Mutating a Nanobody against a Methyltransferase-Related Protein from Pseudoxanthomonas

The target is a methylated-DNA-protein-cysteine methyltransferase related protein from unclassified Pseudoxanthomonas, and the surface that the binder covers is a mixed one, built from helices and the loops between them. The chain studied, which may be one domain of the protein, is this:

Target sequence: MAQDLSTPESRAQAILSAIRAVPAGQVAGYGEIARRAGLPGRARLVAQVLRKYGAPDLPWYRILLSSGQIAFPEGSKGYREQSQRLRAEGVKVVKGKVIGQKAAPSVDEQIWGPG

One side of this surface is basic, with Arg11, Arg42, Arg44 and Arg51. Beside it lie small or nonpolar residues, among them Pro40, Gly41, Ala43, Ala47 and Leu65, and the polar Ser66 and Ser67. The C-terminal stretch from Pro105 to Gly115 forms the other side. It brings the acidic Asp108 and Glu109 together with the greasy Val107, Ile111 and Trp112. A binder therefore meets positive charge, negative charge and exposed nonpolar surface within a short distance.

The binder is a nanobody of 122 residues, numbered sequentially along the chain rather than by an antibody scheme. The work begins from this design:

Starting nanobody sequence: QVQLVESGGGLVQAGGSLRLSCAASGRINENYAMGWFRQAPGKERDIVAAINWSGDNTYYADSVKGRFTISRDNAKNTVYLQMNSLKPEDTAVYYCNARSKDWERDDGLESWGQGTQVTVSS

Computed backbone of the complex, before any changes:
């Protein structure tokens, strides 16, 4: 079925589905998730959906800022947890930045692009 | 805080042109990229175009490539959207947007304008 994005609930479901589709050992930027959900340029909405609809089985920790940085500020509990979970899946994290990952650039990545 | 004020919207016939302007004020600096989004009735707000501070990196939605051009004048803190060959499908409220690096983490690092209506009649 074609995804209907006309309601807040349908947009949230599209975003959650895109997040759940990120495999273990891989990461995606908020902007990339938004593009995959049919909402290019709406990376803030992805962050809002994660805060509102987050669940323990959702791989929230695989989602990065468009810069490639971990979403939580350095020194926070969230930063440590996201770092730990990513490393447990074989993802290399150095000073809050995920390295060695290949990804097609989103709009935000094209404009501010991770290296 | 960055404030954005759009202008240049209006009613135009299909095939016509409009130039939108967005003046930015406040703490705007080289960490800010700017862009245009649009929202048609009953639709989600969609990106149209974006440009980084230096102007050397731009993005266009496929639906507007070849017809729309984004540019910026950093001396005036203003971004422009030149819209040519307008179609009825381009009818929407157009919103200016500014985003600083790591804007996803902090609401204060993204700003939206109030929007300007563009109506393209056949």
């Amino acid at each position: 079925m074609a995804q209907d994005l006309s309601t807040p609930e349908s947009r949230a479901q599209a975003i959650l589905s895109a997040i759940r589709a990120v495999p273990a050992g891989q990461v995606a930027g908020y902007g990339e998730i938004a593009r995959r959900a049919g909402l290019p340029g709406r990376a803030r909405l992805v962050a809002q959906v994660l805060r509102k609809y987050g669940a323990p089985d959702l791989p929230w920790y695989r989602i990065l800022l468009s810069s490639g940085q971990i979403a939580f500020p350095e020194g926070s509990k969230g930063y440590r947890e996201q770092s730990q979970r990513l490393r447990a899946e074989g993802v290399k994290v150095v000073k809050g930045k995920v390295i060695g990952q290949k990804a097609a650039p989103s709009v935000d990545e094209q404009i501010w692009g991770p290296g | 805080q960055v404030q954005l004020v759009e202008s240049g919207g209006g009613l135009v016939q299909a095939g016509g042109s409009l130039r939108l302007s967005c003046a930015a004020s406040g703490r705007i600096n080289e960490n800010y990229a700017m862009g245009w989004f649009r929202q048609a009735p009953g639709k989600e707000r969609d990106i149209v175009a974006a440009i980084n501070w230096s102007g050397d990196n731009t993005y266009y939605a496929d639906s507007v490539k070849g017809r729309f051009t984004i540019s910026r004048d950093n001396a005036k803190n203003t971004v422009y959207l030149q819209m040519n060959s307008l179609k009825p499908e381009d009818t929407a409220v157009y919103y200016c947007n500014a985003r600083s690096k790591d804007w996803e983490r902090d609401d204060g690092l993204e700003s939206w304008g109030q929007g300007t209506q563009v109506t393209v009649s056949s």

Every structure and every outcome described here is computed, not measured, and whether any of these designs really binds is unknown. Each candidate is compared with the incumbent, the best design so far.

1. The first candidate carries W103V + E110F, both in CDR3, and is expected to be a weaker binder than the starting design. Val103 is smaller than Trp103 and lacks its aromatic ring, while Phe110 replaces a negative charge with a nonpolar ring. Neither the incumbent nor the candidate has a reliably predicted placement on the target, so there are no contacts from which to explain the result. The starting design remains the incumbent.

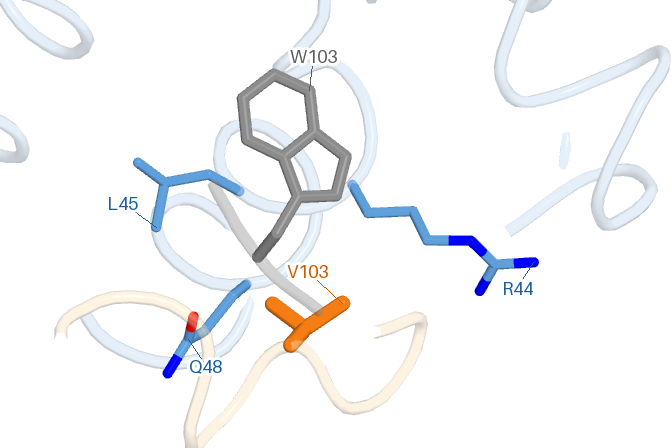
Close-up of W103V with target residues Arg44, Leu45 and Gln48; the old side chain is gray, the new one orange and the target blue, with the old binder laid onto the new pose. In every panel, a dashed line is a polar contact in that particular model; a bond that most other predictions lack is treated as absent in the text.

2. The next candidate combines R105K + D106E + E110W, again all in CDR3, and it ranks worse. The first two mutations keep the charge and alter the side chain's size or shape; the third exchanges an acid for a large aromatic. As before, no dependable pose exists on either side of the comparison, and the cause stays open. The incumbent is unchanged.

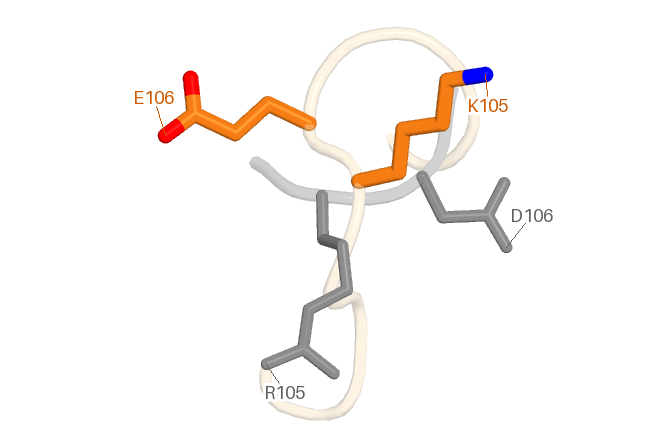
Close-up of R105K and D106E, with the old binder laid onto the new pose and no target residue close enough to be drawn.

3. N52H in CDR2 joins S100E + D106E in CDR3, and the modelled interface improves greatly. A confident placement now appears. His52 rests against the target's Ile111 and Trp112, Glu106 lies along Arg51, and Glu100 only grazes Trp112. A plausible inference is that the ring of His52 suits the nonpolar pair and that an acid suits the neighborhood of Arg51, though the three mutations arrive together and share the credit. All three are carried forward in the new incumbent.

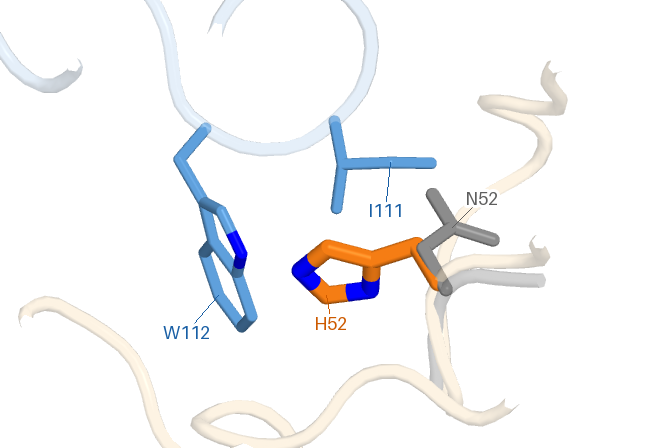
Close-up of N52H with target residues Ile111 and Trp112.

4. H52N + N57R, both in CDR2, give a candidate with reduced predicted binding. In the incumbent, Asn57 packs against Ile111 and its side chain hydrogen-bonds to that residue's backbone. Arg57 instead packs against Gln110 and reaches the backbones of Gln110 and Gly113. Asn52 retains only a slight touch on Ile111. Elsewhere, Tyr59 loses its packing on Ser106 and Asp102 its hydrogen bond to Ser67. The new bonds of Arg57 probably do not repay these losses. The incumbent stays.

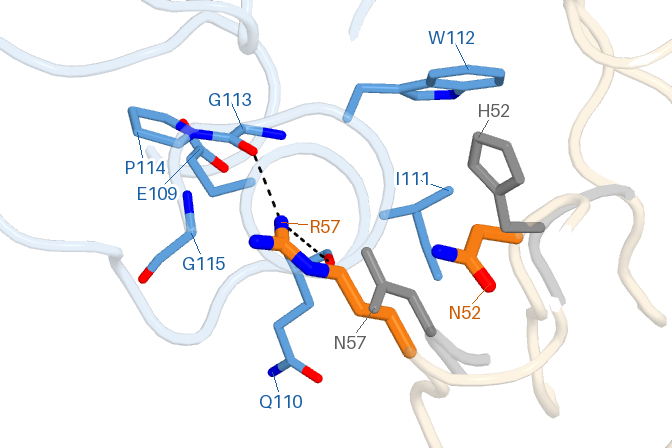
Close-up of H52N and N57R with target residues Glu109 to Gly115.

5. N31P in CDR1 and Y59F in CDR2 make up the next candidate, which is predicted to be severely damaged. In the incumbent, Asn31 merely brushes Trp112, whereas Tyr59 packs against Ser106, Val107 and Gln110. With both mutations the confident placement disappears. Phe59 keeps the ring and loses the hydroxyl, while proline restricts the backbone, so either change could be responsible. Neither is tested alone, and the incumbent is retained.

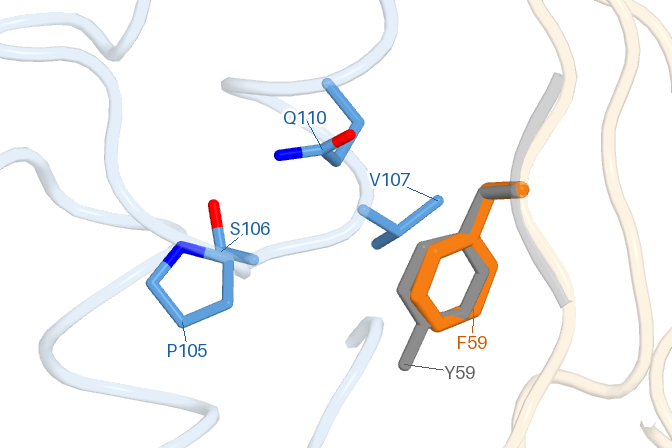
Close-up of Y59F, the variant laid onto the earlier design's pose, with target residues Pro105, Ser106, Val107 and Gln110.

6. H52N now stands alone, and the candidate is expected to be a much weaker binder. His52 packs against Ile111 and Trp112; Asn52 only skims Ile111, and Tyr59 again loses its packing on Ser106. The likely reason is that asparagine, smaller and without a ring, covers less of this nonpolar surface. Because nothing else changes, the result shows that His52 matters to the prediction in this incumbent, which keeps it.

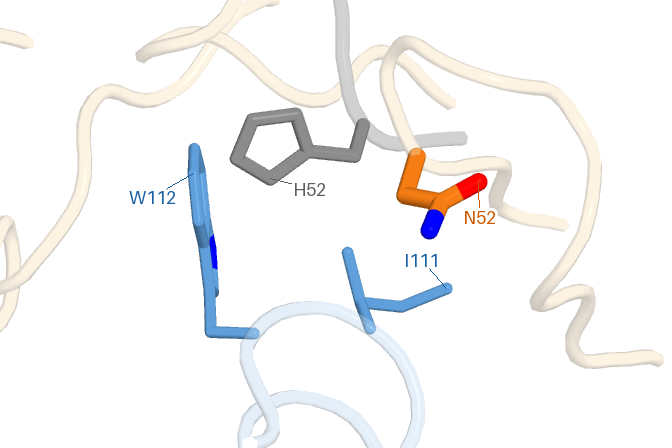
Close-up of H52N with target residues Ile111 and Trp112.

7. N57R alone, with His52 in place, ranks far worse. On paper the exchange looks favorable: Arg57 still packs against Ile111 and hydrogen-bonds to its backbone, and it adds a bond to the backbone of Gly113. The one recorded loss is distant, where Glu104 no longer packs against Ala43. These contacts do not account for so large a drop. The incumbent keeps Asn57.

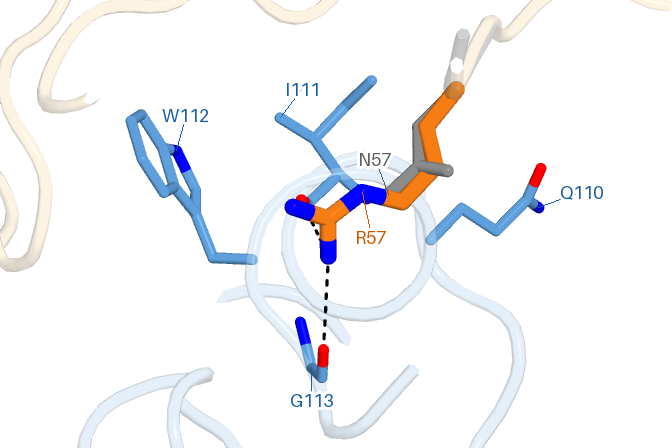
Close-up of N57R with target residues Gln110, Ile111, Trp112 and Gly113.

8. E106L in CDR3 gives a candidate that is predicted to be advantageous. Glu106 packs only against Arg51, while Leu106 packs against Ala47, Gln48 and Arg51. Glu104 gains packing on Ser66 and a side-chain hydrogen bond to the backbone of Gly31, and the backbone of Arg105 now hydrogen-bonds to Arg44. Asp102 gives up its bond to Ser67. The nonpolar leucine probably suits Ala47 and the carbon-rich parts of its neighbors better than an acid does. Leu106 joins the incumbent.

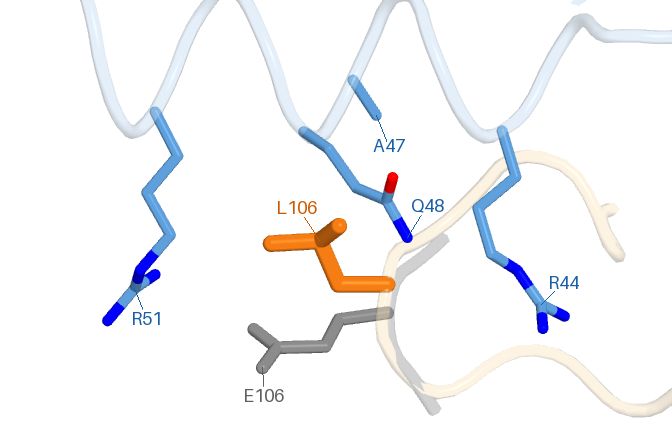
Close-up of E106L with target residues Arg44, Ala47, Gln48 and Arg51.

9. N57R returns, this time with E100S, and the modelled interface deteriorates sharply. Asn57 has been holding Ile111 by packing and by a side-chain bond to its backbone, and Glu100 has barely been in reach of Trp112. The candidate has no trustworthy placement, so its own contacts cannot be read. The larger loss on paper is at position 57, but the pair leaves the cause undivided. Both mutations are dropped.

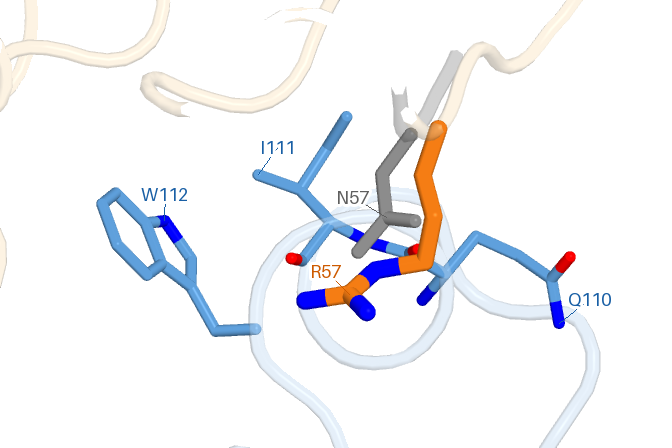
Close-up of N57R, the variant laid onto the earlier design's pose, with target residues Gln110, Ile111 and Trp112.

10. The tenth candidate carries A50S + Y59R in CDR2, and its predicted binding is greatly reduced. Ala50 packs against Ile111, and Tyr59 covers Ser106, Val107 and Gln110; no confident pose survives their replacement. Ser50 is only slightly larger but polar, whereas Arg59 trades an aromatic ring for a charged chain, which may suit Val107 poorly. That reasoning does not explain the failure of Y59F, which kept the ring, but both changes at Tyr59 came with a partner. The incumbent stands.

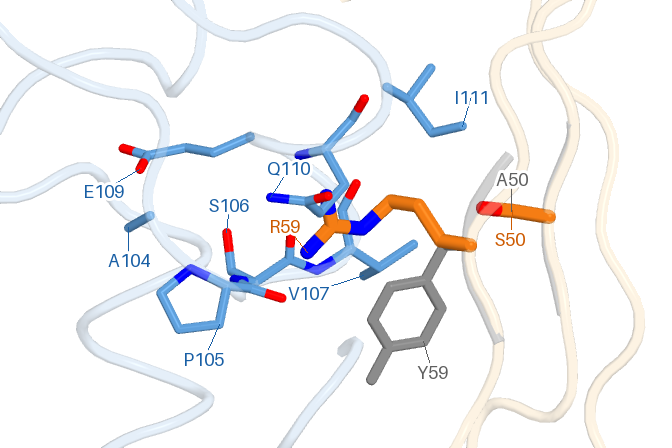
Close-up of A50S and Y59R, the variant laid onto the earlier design's pose, with target residues including Ser106, Val107, Gln110 and Ile111.

11. N57R is tried by itself on the incumbent with Leu106, and it is expected to be a far weaker binder. The packing of Asn57 on Ile111 and its bond to that residue's backbone give way to a model without a reliable placement. The single mutation is thus enough to lose the pose here, and E100S need not have contributed to the earlier failure. Arginine's greater size and charge may be hard to fit in this setting. Asn57 stays.

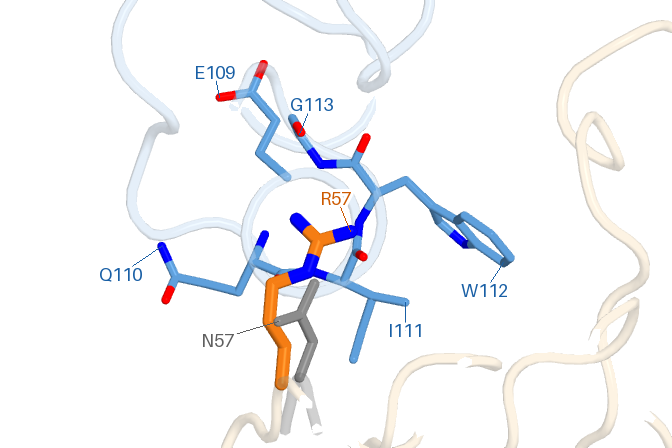
Close-up of N57R, the variant laid onto the earlier design's pose, with target residues Glu109 to Gly113.

12. N31S, A50L and R105A, one mutation in each CDR, produce a candidate that ranks far worse. Asn31 makes only slight contact with Trp112, and Ala50 sits on Ile111. Arg105 does more: it packs against Leu65, its side chain hydrogen-bonds to the backbone of Ala71, and its own backbone bonds to Arg44. Ala105 is too short and nonpolar to replace the side-chain bond, a likely but unisolated cost. The pose is lost and the incumbent unchanged.

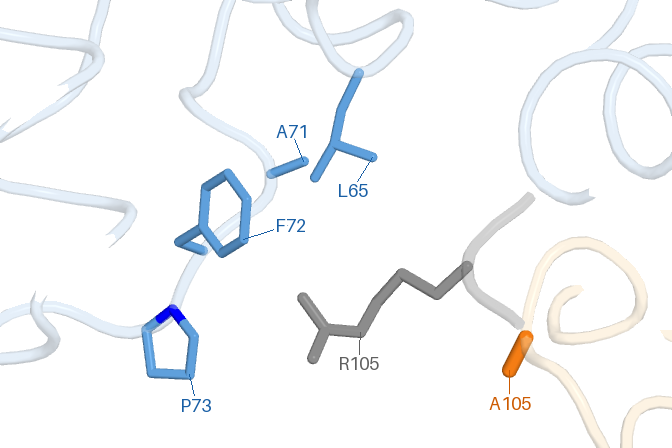
Close-up of R105A with target residues Leu65, Ala71, Phe72 and Pro73.

13. R99L + W103Q + E104I alter three CDR3 positions at once, and the outcome is predicted to be heavily damaging. Arg99 hydrogen-bonds to the backbone of Gly41. Trp103 packs against Ala43 and Arg44 and bonds to Asp108. Glu104 touches Tyr30, Ala43 and Leu65 and hydrogen-bonds to Ser66 and to the backbone of Gly31, despite lying near the like-charged Asp108. The replacements remove two charges and an aromatic ring, and no confident placement remains. The share of each is unknown, and none is kept.

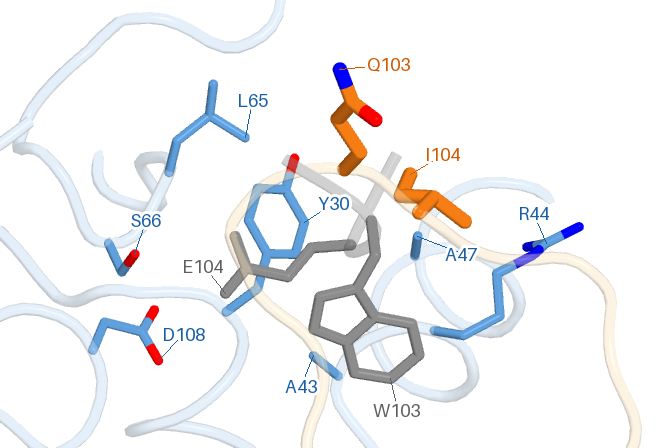
Close-up of W103Q and E104I with target residues Tyr30, Ala43, Arg44, Ala47, Leu65, Ser66 and Asp108.

14. H52N + N57R come back together, now beside Leu106, and this candidate is expected to be a stronger binder. Asn52 retains only a faint touch on Ile111, where His52 packed against both Ile111 and Trp112. Arg57 packs against Ile111 and hydrogen-bonds to the backbone of Gly113. With His52 present, Arg57 failed each time, so the smaller Asn52 may leave it room. The same pair ranked worse beside Glu106, which suggests that the benefit depends on the surroundings. Both mutations enter the incumbent.

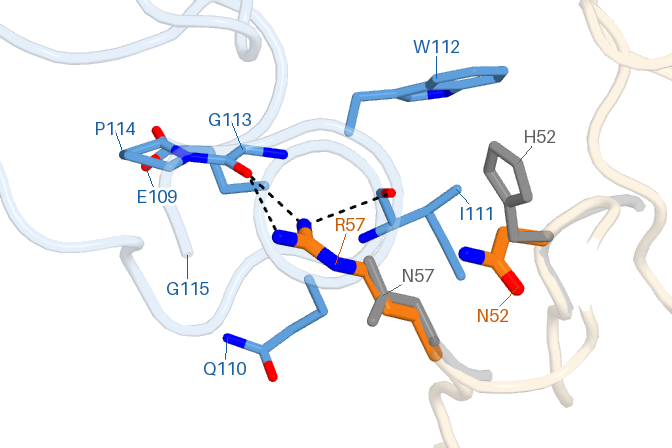
Close-up of H52N and N57R with target residues Glu109 to Gly115.

15. N31D + E104D + R105I form a candidate whose predicted binding falls steeply. Asp104 keeps the acid on a shorter side chain, which may not reach Ser66 and Gly31 as Glu104 does. Ile105 cannot reproduce the side-chain bond from Arg105 to the backbone of Ala71. Asn31, at the edge near Trp112, has little contact to lose. The confident pose vanishes, the mutations cannot be separated, and the incumbent holds.

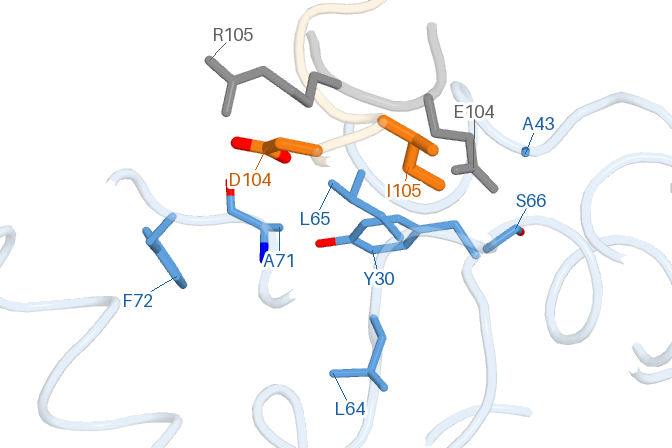
Close-up of E104D and R105I, the variant laid onto the earlier design's pose, with target residues including Tyr30, Ala43, Leu65, Ser66 and Ala71.

16. N31D, R57Y and E104K are combined next, and the candidate ranks far worse. Tyr57 replaces the arginine that packs against Ile111 and bonds to the backbone of Gly113. Lys104 reverses the charge of a residue that hydrogen-bonds to Ser66 and Gly31. An opposite charge near Asp108 might have been expected to help, yet the placement is lost; perhaps the acid's hydrogen bonds matter more. With three mutations this remains a guess, and the incumbent is kept.

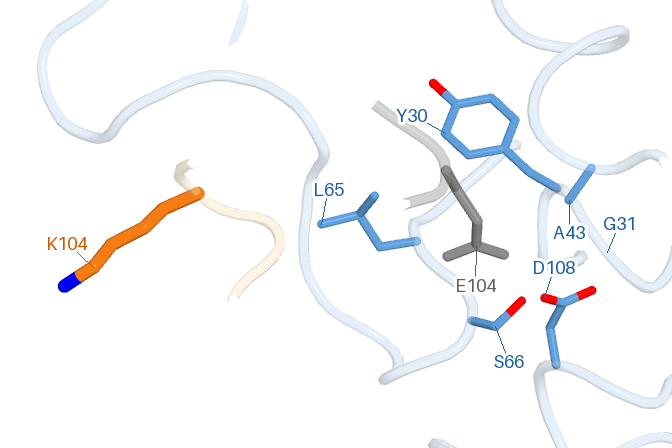
Close-up of E104K, the variant laid onto the earlier design's pose, with target residues Tyr30, Gly31, Ala43, Leu65, Ser66 and Asp108.

17. With N31D + R105Y the modelled interface deteriorates badly. Arg105 packs against Leu65 and reaches the backbone of Ala71 through its side chain, while its backbone bonds to Arg44. Tyr105 is polar at its tip but lacks the positive charge and has a rigid ring, so it probably cannot take over the same role. Asp31 is present too, and its effect is not isolated. No reliable pose results, and Arg105 remains in the incumbent.

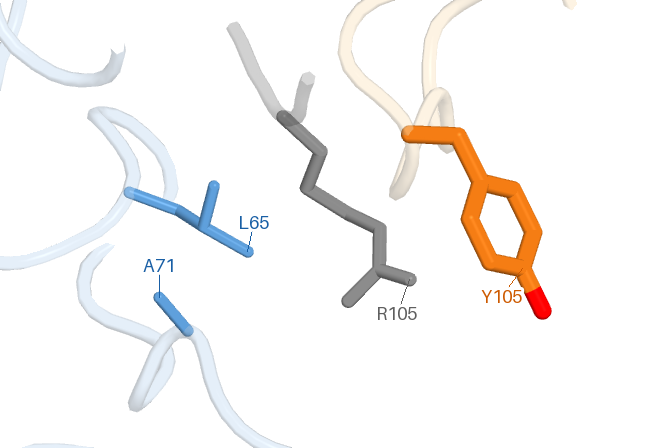
Close-up of R105Y, the variant laid onto the earlier design's pose, with target residues Leu65 and Ala71.

18. D102F + L106G, both in CDR3, yield a candidate expected to bind much more weakly. Asp102 packs against Leu65, and Leu106 against Ala47, Gln48 and Arg51. Gly106 has no side chain to cover those three residues, which is the plainer of the two losses; Phe102 adds bulk at a spot now held by a small acid. The confident placement is gone, the blame stays shared, and neither mutation is adopted.

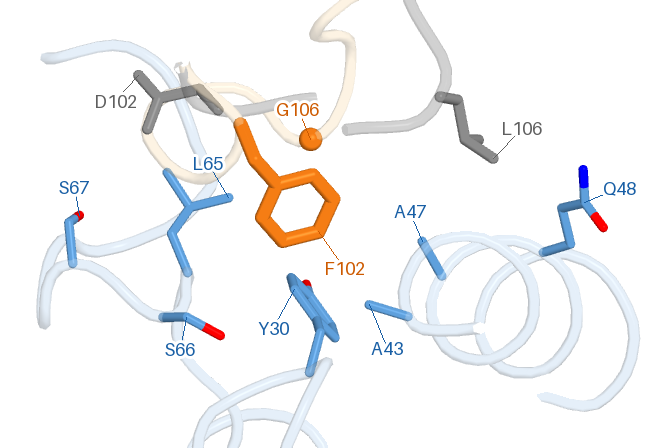
Close-up of D102F and L106G, the variant laid onto the earlier design's pose, with target residues including Ala47, Gln48, Leu65 and Ser66.

19. T58W + W103D + R105F give a candidate that is predicted to be strongly damaging. Thr58 lies at the margin, just touching Gln110 and Ile111. Trp103 packs against Ala43 and Arg44 and hydrogen-bonds to Asp108, and Asp103 would instead set a second negative charge near that acid. Phe105 loses the positive charge and the bond to Ala71. Any of these could contribute to the missing pose. The incumbent is unchanged.

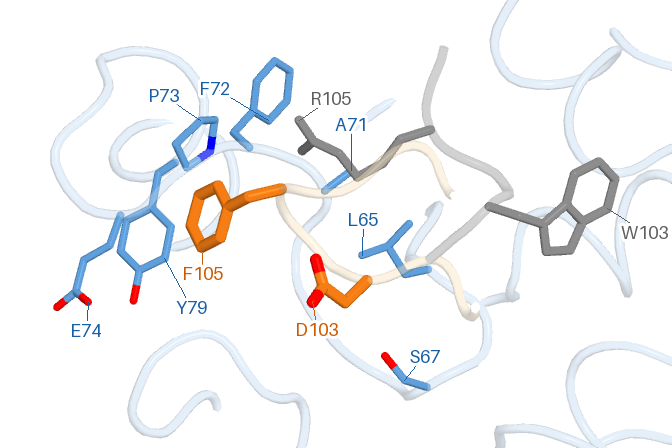
Close-up of W103D and R105F, the variant laid onto the earlier design's pose, with target residues including Leu65, Ala71 and Phe72.

The best design overall is the fourteenth candidate. Relative to the starting nanobody it carries N57R + S100E + D106L, with position 52 back at its original asparagine, and it is predicted to be a far stronger binder than that starting point.

Final nanobody sequence: QVQLVESGGGLVQAGGSLRLSCAASGRINENYAMGWFRQAPGKERDIVAAINWSGDRTYYADSVKGRFTISRDNAKNTVYLQMNSLKPEDTAVYYCNAREKDWERLDGLESWGQGTQVTVSS

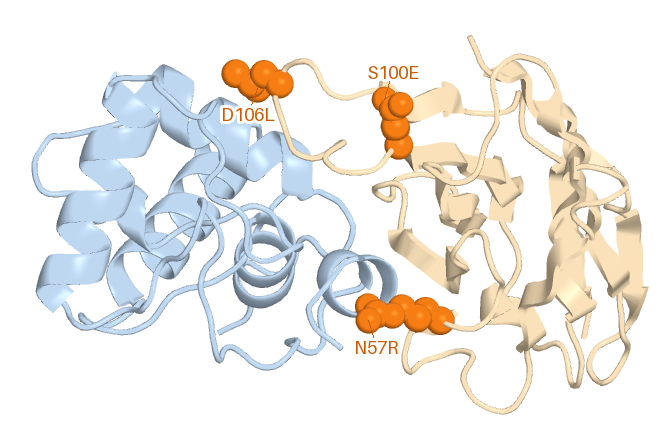
The whole final complex, with the target in pale blue, the binder in pale orange and the side chains that differ from the start as orange spheres.

The predictions favor a binder that answers each part of this mixed surface in kind. Near the basic residues they place acids: Glu44, in the framework, forms salt bridges with Arg11 and Arg42, and Glu110 forms one with Arg44. Against the nonpolar C-terminal stretch they place small or greasy side chains, with Ala33 on Trp112, Ala50 on Ile111, Ile47 on Val107 and Pro40, and the ring of Tyr59 over Ser106, Val107 and Gln110.

CDR3 carries much of the modelled interface. Trp103 supplies an aromatic surface for Ala43 and Arg44 and a bond to Asp108. Glu104 supplies an acid long enough to serve Ser66 and Gly31, and Arg105 a long, basic chain for Leu65 and Ala71. Every replacement tried at these three positions ranks worse, but always in company, so their individual importance is likely rather than shown. The clearest single gain is at position 106, where leucine is favored over glutamate against Ala47, Gln48 and Arg51.

Positions 52 and 57 are best chosen as a pair. Arg57 is favored with Asn52 and Leu106, and disfavored wherever His52 remains. His52 in turn helps when Asn57 and Glu106 are present. The value of Glu100 is unresolved, since it is never tested alone.

The predictions advise against giving up the aromatic ring at 103, the acid at 104 or the basic chain at 105, and against removing the side chain at 106. They also give no support for changing Asn31 or Tyr59, although no mutation at either is isolated. Above all, a mutation that fails in one setting may succeed in another, so a single rejection is weak evidence against a side chain.